A phenylalanine at the end of a helix, just beyond two histidines, is the landmark of this site on XerC, a site-specific tyrosine recombinase from Streptococcaceae. Every structure and binding outcome here is computed, with no experiment behind it.

Target: MYEVWHEWHQTRIEQKLVAPKTLAGEDGRYRNHILPHIPKETILKNIPTSLIKEIIDQLYPIGNHKRIAQSIKSDLSSIFKYAIAHYYITPDQNPMPYITIGRKGLSDELERLKKSDIEDQYLESWELKEVLSIVRKYNEQYARIFEFQALTGMRIGEVLGLKEEAIDFNKNIASVIRTRATHGGASEDSYEGNVKNVQSYRNVQLSLRAVEILKEEIQLNHHHIEFNPDYKDHGWIFTSKSIHKPDYNGTPLHYSVLNNFLNSSENGKLNRKGNPRRAGIDIDNKLSFKKHITTHIFRHTHISFLAEQGVPLEAIQDRVGHTRGSRVTQIYLHVTQKTKNTITPMIDQLTK

Starting 93-residue minibinder: DDDDDDDDGDEEYEDEQFIEKSFKAIEQGDDIETLEKLAKKLRKLVRKYRKKANDPDASEDEIEYALRRVRYFVSVIRYFARVVREREEEEEE

This is the structural model for those sequences.
């Protein structure tokens, strides 16, 4: 352990890209937090994940888990990656991929999170109505965006990347574009670069309320085109209307703005120019129920609702777009398991 | 604790909400009295931010922020005046 740490640390000194305070911090963290648990002569491949977890867990027993524990995890991750790059260990001997930072955990708390995790990933109909009602008090546009996402199951980047040309108002269809720019959250520049050679990723059938939201947003954009000479009319639907930052007017909203609105609690902050900074609403603390609200929850709520209505998994997957991992499947199975008791009466209809 | 360097200044939700509601009144064909009440509220906002721009204790950045809002709300008032004039001309036909 010590030999690899020392070599790694010396390499960072020689690179001269790391500030002296950073190097002193690495040395202090090793002496005070790593060395007491991992003797100098310890063979790196013999370090179990459980020992690393123990070190991390001792650093933040309550309430201060981000600062030191994060730094120790980062240092150890860098050391093991260095050891892999220098062939001292193989990638399967790296204990760090299984290390997570959490609160000084009761095993009961971890077990509780596993059992309830999937239910906390979507909203019941009444919970969705409460969330939208709260959001609307602060920002009607953001409430329309979240409602539209819940009605369509689209990813937030797909919603924010919609152009008017992608909507067929005669057939009530949104053509979701299959580009790298539409998968990770939209920027105004990435959409303009990909239009010529892009085929629709999928068509999403729009409800009457979803169409109404689009028409309302487009009409408001037309007012901005008429009065605001700084408004950029490139056909985006969900655009910035910032009064302070007119250079963004008419460009797509960024998903981080929406997440900061939901989750930030930094009231009364000033920006670098001394003006009041826009605070988020800290929505989790305004709810009558305990769930963490991010933009992902509205898409998951759409999936949950369709599963409750008996929509087949393949049809849900086609509508929301195939996703990596099993979150769509996990929500579907969880929701349909809760309704399985209604199947047995229906089975008797087969032989009647 | 995230880097919010792109958030340069405060956009009060109430001001943006009020602008949206004002444009909805135009869409709904609300009468000239209703539009004039909204224009009166916009003039109050202009006076509020002009006062902030003239505060002797305000920084250069605070003054710039206030003056941007003045220009913005004046542009909205001009749009309202155009809509009212166009509706009066249509009624005279």
């Amino acid at each position: 352990m010590y030999e690899v740490w020392h070599e790694w640390h010396q390499t960072r000194i020689e690179q001269k890209l790391v500030a002296p305070k950073t190097l002193a911090g690495e040395d202090g963290r090793y002496r005070n937090h790593i060395l007491p648990h991992i003797p100098k002569e310890t063979i790196l491949k013999n370090i179990p994940t459980s020992l690393i977890k123990e070190i991390i867990d001792q650093l933040y027993p309550i309430g201060n888990h981000k600062r030191i524990a994060q730094s120790i995890k980062s240092d150890l991750s860098s050391i093991f990656k260095y050891a892999i790059a220098h062939y001292y260990i193989t990638p399967d001997q790296n204990p760090m991929p299984y290390i997570t930072i959490g609160r000084k955990g009761l095993s009961d708390e971890l077990e509780r999170l596993k059992k309830s995790d999937i239910e906390d990933q979507y909203l019941e109909s009444w919970e969705l109505k409460e969330v939208l009602s709260i959001v609307r008090k602060y920002n009607e546009q953001y409430a329309r965006i979240f409602e539209f996402q819940a009605l369509t199951g689209m990813r937030i980047g797909e919603v924010l990347g919609l152009k008017e040309e992608a909507i067929d108002f005669n057939k009530n269809i949104a053509s979701v574009i299959r580009t790298r720019a539409t998968h990770g959250g939209a920027s105004e520049d990435s959409y303009e670069g990909n239009v010529k050679n892009v085929q629709s990723y999928r068509n999403v059938q729009l409800s009457l309320r979803a169409v109404e939201i689009l028409k309302e947003e487009i009409q408001l954009n037309h007012h901005h085109i008429e009065f605001n000479p700084d408004y950029k009319d490139h056909g985006w639907i969900f655009t910035s209307k910032s009064i302070h930052k007119p250079d963004y007017n008419g460009t797509p909203l960024h998903y981080s703005v929406l997440n900061n609105f939901l989750n930030s609690s930094e009231n009364g902050k000033l920006n670098r120019k001394g003006n009041p900074r826009r605070a988020g609403i800290d929505i989790d603390n305004k709810l009558s129920f305990k769930k963490h609200i991010t933009t992902h929850i509205f898409r998951h709520t759409h999936i949950s609702f369709l599963a409750e209505q008996g929509v087949p998994l393949e049809a849900i997957q086609d509508r929301v777009g195939h996703t990596r991992g099993s979150r769509v499947t996990q929500i579907y199975l969880h929701v349909t398991q809760k309704t399985k008791n209604t199947i047995t009466p229906m089975i008797d209809q087969l032989t009647k | 604790d995230d880097d919010d360097d792109d958030d340069d200044g405060d956009e009060e939700y109430e001001d943006e909400q009020f602008i949206e509601k004002s444009f909805k009144a135009i869409e709904q064909g609300d009468d000239i009295e209703t539009l004039e009440k909204l224009a009166k509220k916009l003039r109050k906002l202009v006076r509020k931010y002009r006062k902030k721009a003239n505060d002797p204790d305000a920084s250069e950045d605070e003054i710039e922020y206030a003056l941007r809002r003045v220009r913005y709300f004046v542009s909205v008032i001009r749009y309202f005046a155009r809509v009212v004039r166009e509706r009066e001309e249509e009624e005279e036909e």

That landmark, the target's Phe227, meets binder helices 1 and 3. Helix 1 also crosses a charged patch formed by the target's Glu140, Arg144 and Glu216, and an aspartate-rich tail precedes it.

## Candidate 1: Glu20Lys

Glu20, in helix 1, forms a salt bridge with the target's Arg144 and rests on Leu220, but lies close to its Glu140 and Glu216. Glu20Lys is predicted to weaken binding sharply, leaving no reliable pose. Pairing with the arginine probably matters more than escaping the nearby acids.

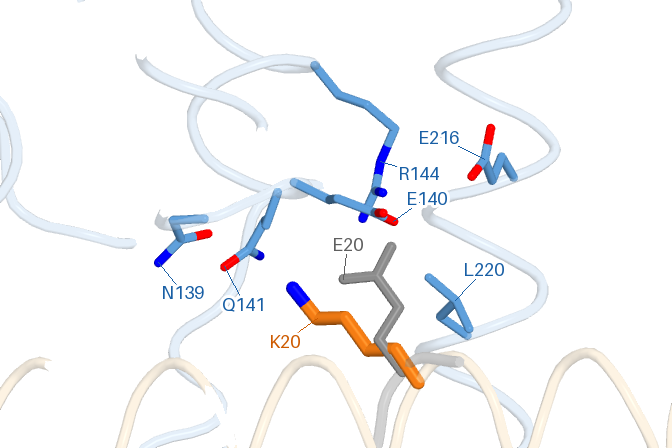
Glu20Lys (old side chain gray, new orange) is overlaid on the earlier pose beside target Glu140, Arg144 and Glu216 (blue). These views use one predicted model apiece and draw its polar contacts as dashes; the description keeps to bonds found in a majority of the models.

## Candidate 2: Both contact helices

Glu20Arg comes with Ile26Val, Glu27Lys and Tyr72Phe. In helix 1, Ile26 grazes the target's His223, while Glu27 hydrogen-bonds to it and touches target Gln219; Tyr72, in helix 3, lies against target Phe227 and Ile243. The set is predicted to weaken binding greatly. No dependable pose emerges, and a positive charge at position 20 is again a suspect, though not isolated.

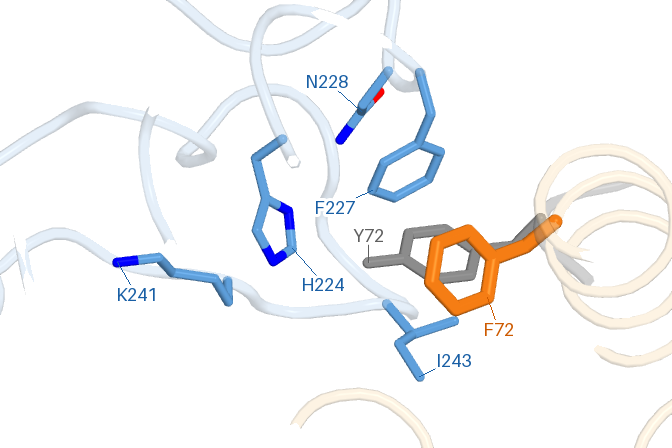
Tyr72Phe is overlaid on the earlier pose near target His224, Phe227 and Ile243.

## Candidate 3: Gln17Asn and Tyr72Phe

Tyr72Phe returns with Gln17Asn, which shortens a helix 1 amide bonded to the target backbone at Arg136 and Glu140. This pair is predicted to strengthen binding and enters the working design. Asn17 bonds to the target backbone at Lys137, Tyr138 and Glu140, while Phe72 keeps the tyrosine's packing partners. The shorter amide may fit this stretch better, but either substitution could be responsible.

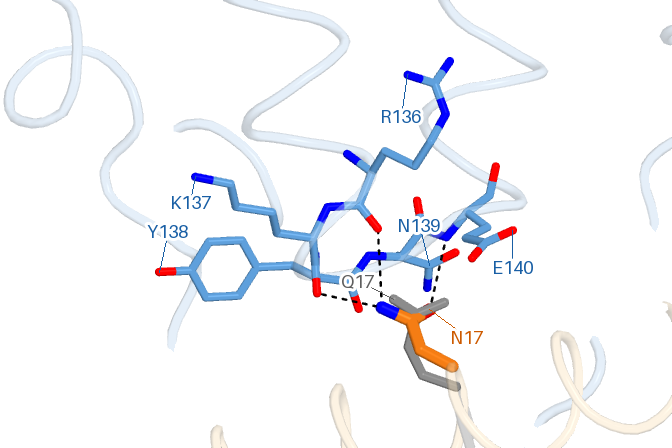
Gln17Asn is shown against target residues Arg136 to Glu140.

## Candidate 4: Tyr13Met

Tyr13, in helix 1, nestles among the target's Tyr138, Phe261 and Arg278, hydrogen-bonding to that arginine and the Ala279 backbone. Tyr13Met is predicted to weaken binding. Methionine keeps the packing partners but makes neither bond, the pose shifts, and the binder's Asn17 loses backbone contacts. The tyrosine seems to hold the helix in register.

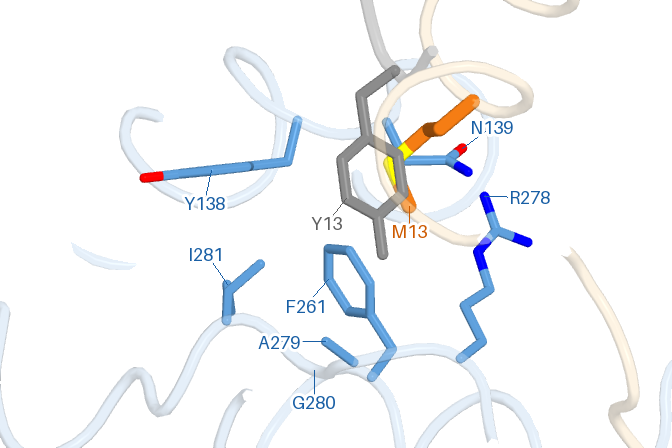
Tyr13Met is shown among target Tyr138, Phe261, Arg278 and Ala279.

## Candidate 5: Asp2Asn

Asp2Asn neutralizes a tail residue that only brushes the target, around Arg29 and Arg277. Predicted binding is essentially unchanged, so the working design stands. Asn2 finds no steady partner, and the pose shifts, breaking a salt bridge from binder Asp4 to target Arg272 at no apparent cost.

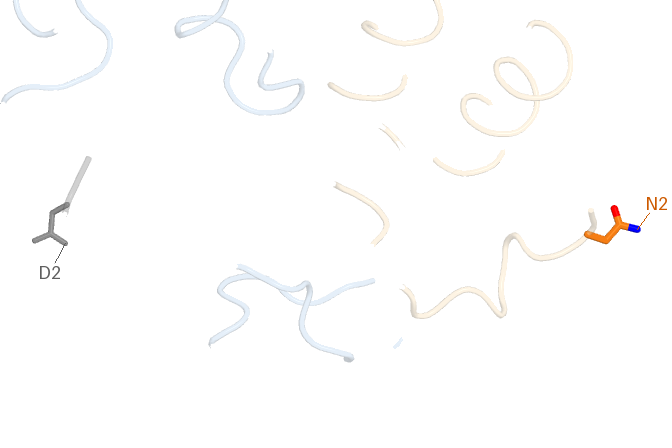
Asp2Asn is shown with the old binder overlaid on the new pose and no target residue nearby.

## Candidate 6: Around the aromatic patch

Gly9Ala and Lys21Leu alter residues that skim the target's Arg278 and Glu140, respectively. Phe23Leu and Phe72Trp replace two rings that both lean on target Phe227. Together they are predicted to weaken binding severely. With no trustworthy pose the cause is uncertain, although tryptophan may be too bulky between the target's Phe227 and Ile243.

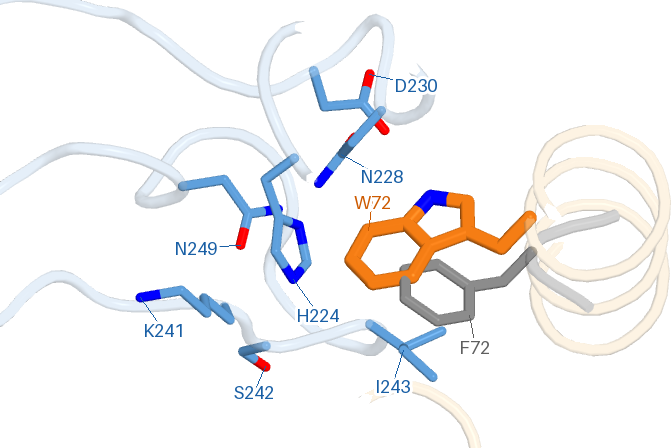
Phe72Trp is shown near target His224, Asn228 and Ile243.

## Candidate 7: Tyr13Val

Tyr13Val removes the ring lying against the target's Tyr138, Phe261 and Arg278. It is predicted to weaken binding drastically, and the binder cannot be placed with confidence. Valine, like methionine, lacks the hydroxyl, and is probably also too short to fill the space.

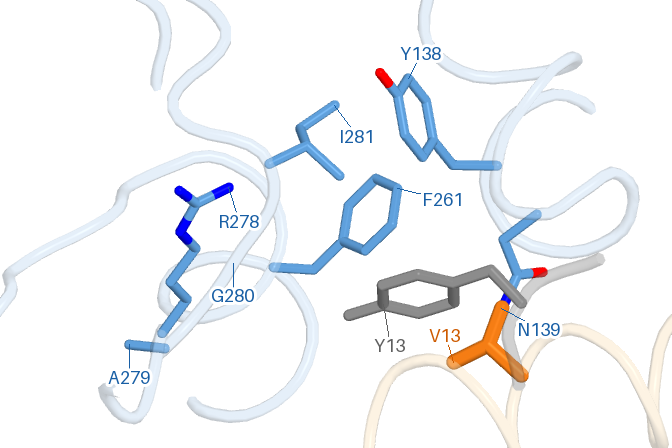
Tyr13Val is shown with target Tyr138, Phe261 and Arg278.

## Candidate 8: Asp6Glu

Asp6Glu lengthens a tail residue in glancing contact with the target's Ser242 and Lys245. Predicted binding holds level, and the substitution is not kept. Glu6 has no lasting contact, as might be expected of a mobile tail.

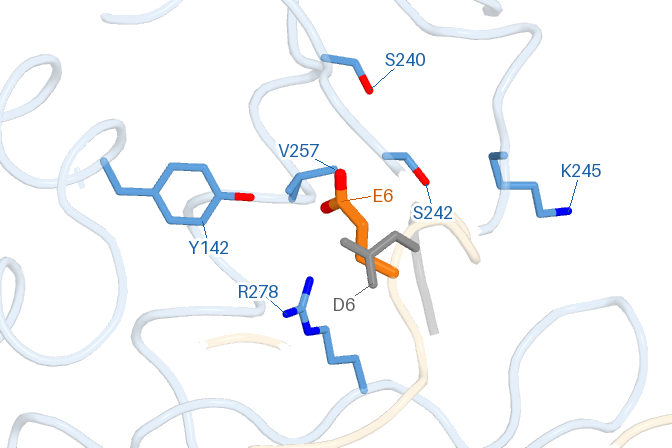
Asp6Glu is shown near target Ser242, Lys245 and Arg278.

## Candidate 9: Asp1Leu

The binder's first residue scarcely reaches the target's Ser256 and Asn260. Asp1Leu makes no real difference to predicted binding and is left behind. The leucine only skims the target around Ala24 and His254, apparently finding nowhere to bury itself.

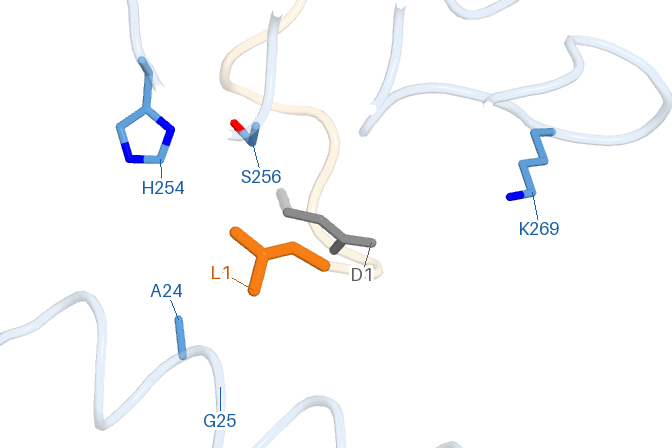
Asp1Leu is shown near target Ala24, His254 and Ser256.

## Candidate 10: Aromatics in the tail

Asp4Tyr and Asp8Phe replace salt-bridge partners of the target's Arg272 and Arg278. They come with Asp10Glu, at a position without steady contacts, and Arg69Met, beside target Ile243. The combination is predicted to weaken binding. Tyr4 now meets target His254, Phe8 target Val257 and Arg278, Glu10 target Pro276, and Met69 target Ile243 and His244. However, the pose shifts and binder Phe23 leaves target Leu220, so the new packing may not repay what is lost.

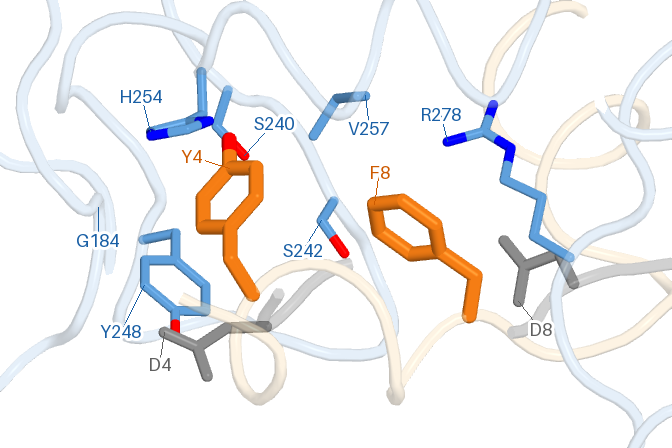
Asp4Tyr and Asp8Phe are shown with target His254, Val257 and Arg278.

## Candidate 11: Phe23Leu

Phe23, in helix 1, sits on the target's Leu220, His223 and Phe227. On its own, Phe23Leu is predicted to strengthen binding, and it is carried forward. Leucine keeps those partners and adds a hydrogen bond from its backbone to His223, while binder Lys24 settles against target Glu216 and Leu220 in a shifted pose. The smaller side chain probably lets the helix seat better, a benefit hidden in candidate 6.

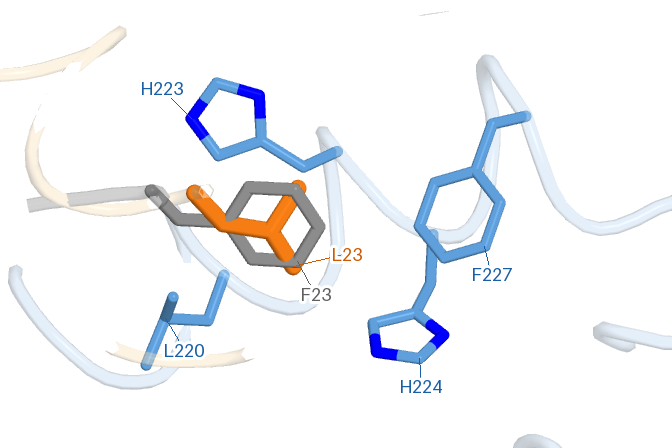
Phe23Leu is shown against target Leu220, His223 and Phe227.

## Candidate 12: Glu27Asp

One turn along, Glu27 now touches and hydrogen-bonds to the target's Gln219 alone. Glu27Asp is predicted to strengthen binding and joins the working design. Asp27 bonds to both Gln219 and His223 of the target, and binder Lys21 gains a salt bridge to target Glu140. The shorter acid seems better placed to engage both neighbors.

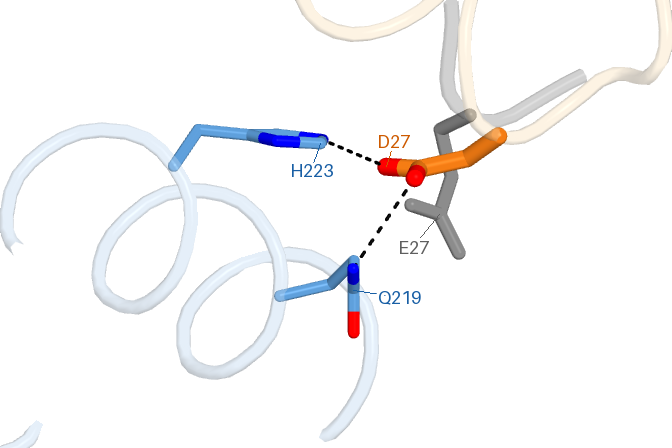
Glu27Asp is shown with target Gln219 and His223.

## Candidate 13: Three acids and a hydroxyl

Asp8Ser and Glu16Pro remove acids paired with the target's Arg278, Asp10Met changes a residue grazing target Ala279, and Tyr79Phe alters a helix 3 tyrosine hydrogen-bonded to target His223. These are predicted to weaken binding by a wide margin, with no credible pose. Proline could disrupt helix 1, though the lost polar contacts may matter too.

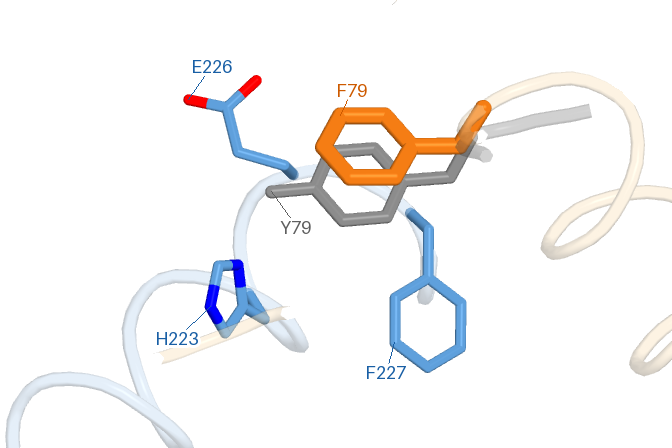
Tyr79Phe is overlaid on the earlier pose beside target His223, Glu226 and Phe227.

## Candidate 14: Gly9Ala

Gly9, just before helix 1, has no stable contact in the working design. Gly9Ala leaves predicted binding about where it was and is not adopted. Alanine finds no partner either, making it an unlikely culprit in candidate 6.

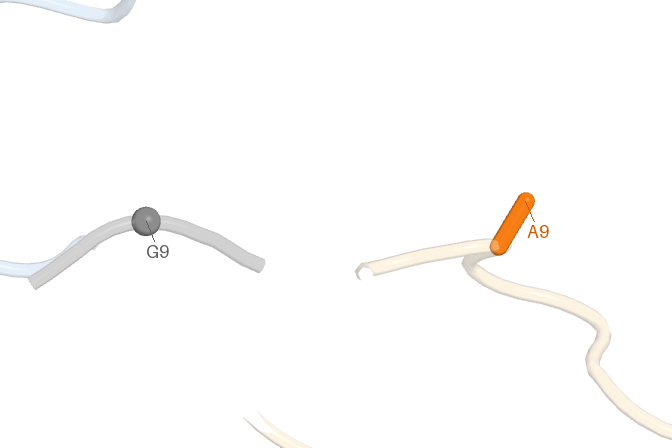
Gly9Ala is shown with the old binder overlaid on the new pose and no target residue in range.

## Candidate 15: Tyr13Met in a new background

Tyr13Met recurs with Leu23 and Asp27 in place, where the tyrosine still touches the target's Tyr138, Phe261 and Arg278 and bonds to its Ala279 backbone. Once more it is predicted to weaken binding. Met13 retains only Tyr138, and binder Asn17 again loses a backbone bond, supporting an anchoring role for tyrosine.

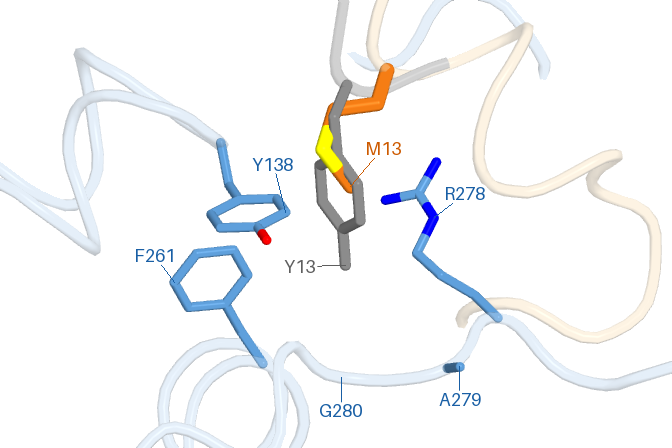
Tyr13Met is shown beside target Tyr138, Phe261 and Ala279.

## Candidate 16: Position 10 and helix 3

Asp10Lys reverses a charge near the target's Ala279. In helix 3, Tyr65Asn replaces a ring resting on target His244, while Ser75Asn and Val76Ala change residues that respectively brush and press against target Phe227. The set is predicted to strengthen binding and is kept. In a shifted pose, Lys10 pairs with target Glu266, Asn65 hydrogen-bonds to His244, Asn75 lies against target Phe227 and Pro229, and Ala76 still touches Phe227. The new polar pairings plausibly help, but no substitution can be credited alone.

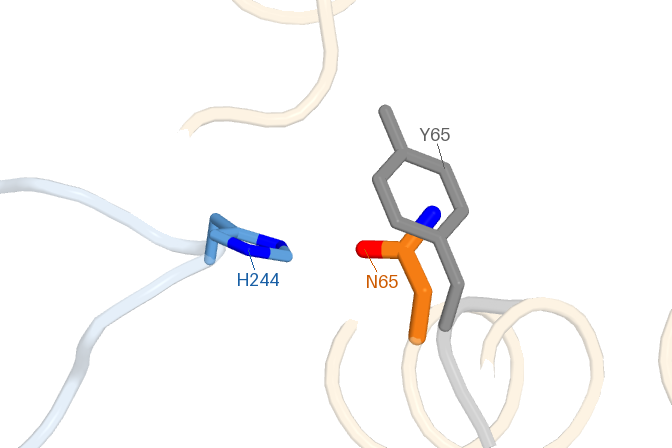
Tyr65Asn is shown with target His244.

## What the target wants

Candidate 16 is the best design overall, predicted to bind far more strongly than the start. It carries Asp10Lys, Gln17Asn, Phe23Leu, Glu27Asp, Tyr65Asn, Tyr72Phe, Ser75Asn and Val76Ala.

Final design: DDDDDDDDGKEEYEDENFIEKSLKAIDQGDDIETLEKLAKKLRKLVRKYRKKANDPDASEDEIENALRRVRFFVNAIRYFARVVREREEEEEE

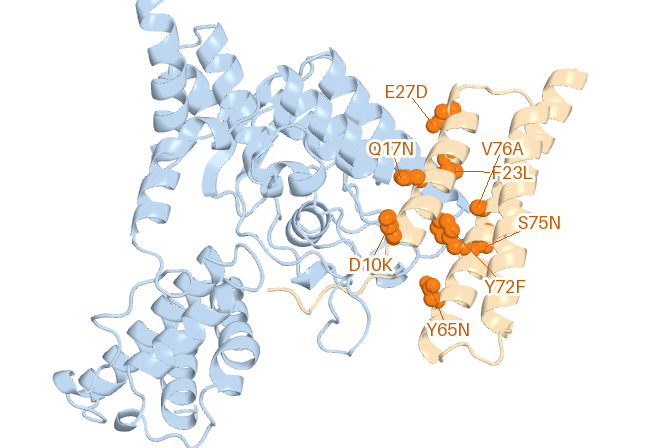
The final complex shows the target in pale blue and the binder in pale orange, with substituted side chains as orange spheres.

Along helix 1, the predictions favor tyrosine at 13 for packing and hydrogen bonding, glutamate at 20 facing target Arg144, leucine at 23 against target Leu220 and Phe227, and aspartate at 27 reaching target Gln219 and His223. Grouped substitutions give less direct support to lysine at 10, asparagine at 17 and 65, and a helix 3 face of Phe72, Asn75, Ala76 and Tyr79 around the target's Phe227.

The predictions disfavor a positive charge at 20 and methionine or valine at 13. Proline in helix 1, tryptophan at 72 and aromatics in the tail are suspect, though none is tested alone. Single substitutions at loosely held tail positions change little; the clearest predicted gains come from slightly smaller side chains that preserve the chemistry of an existing contact.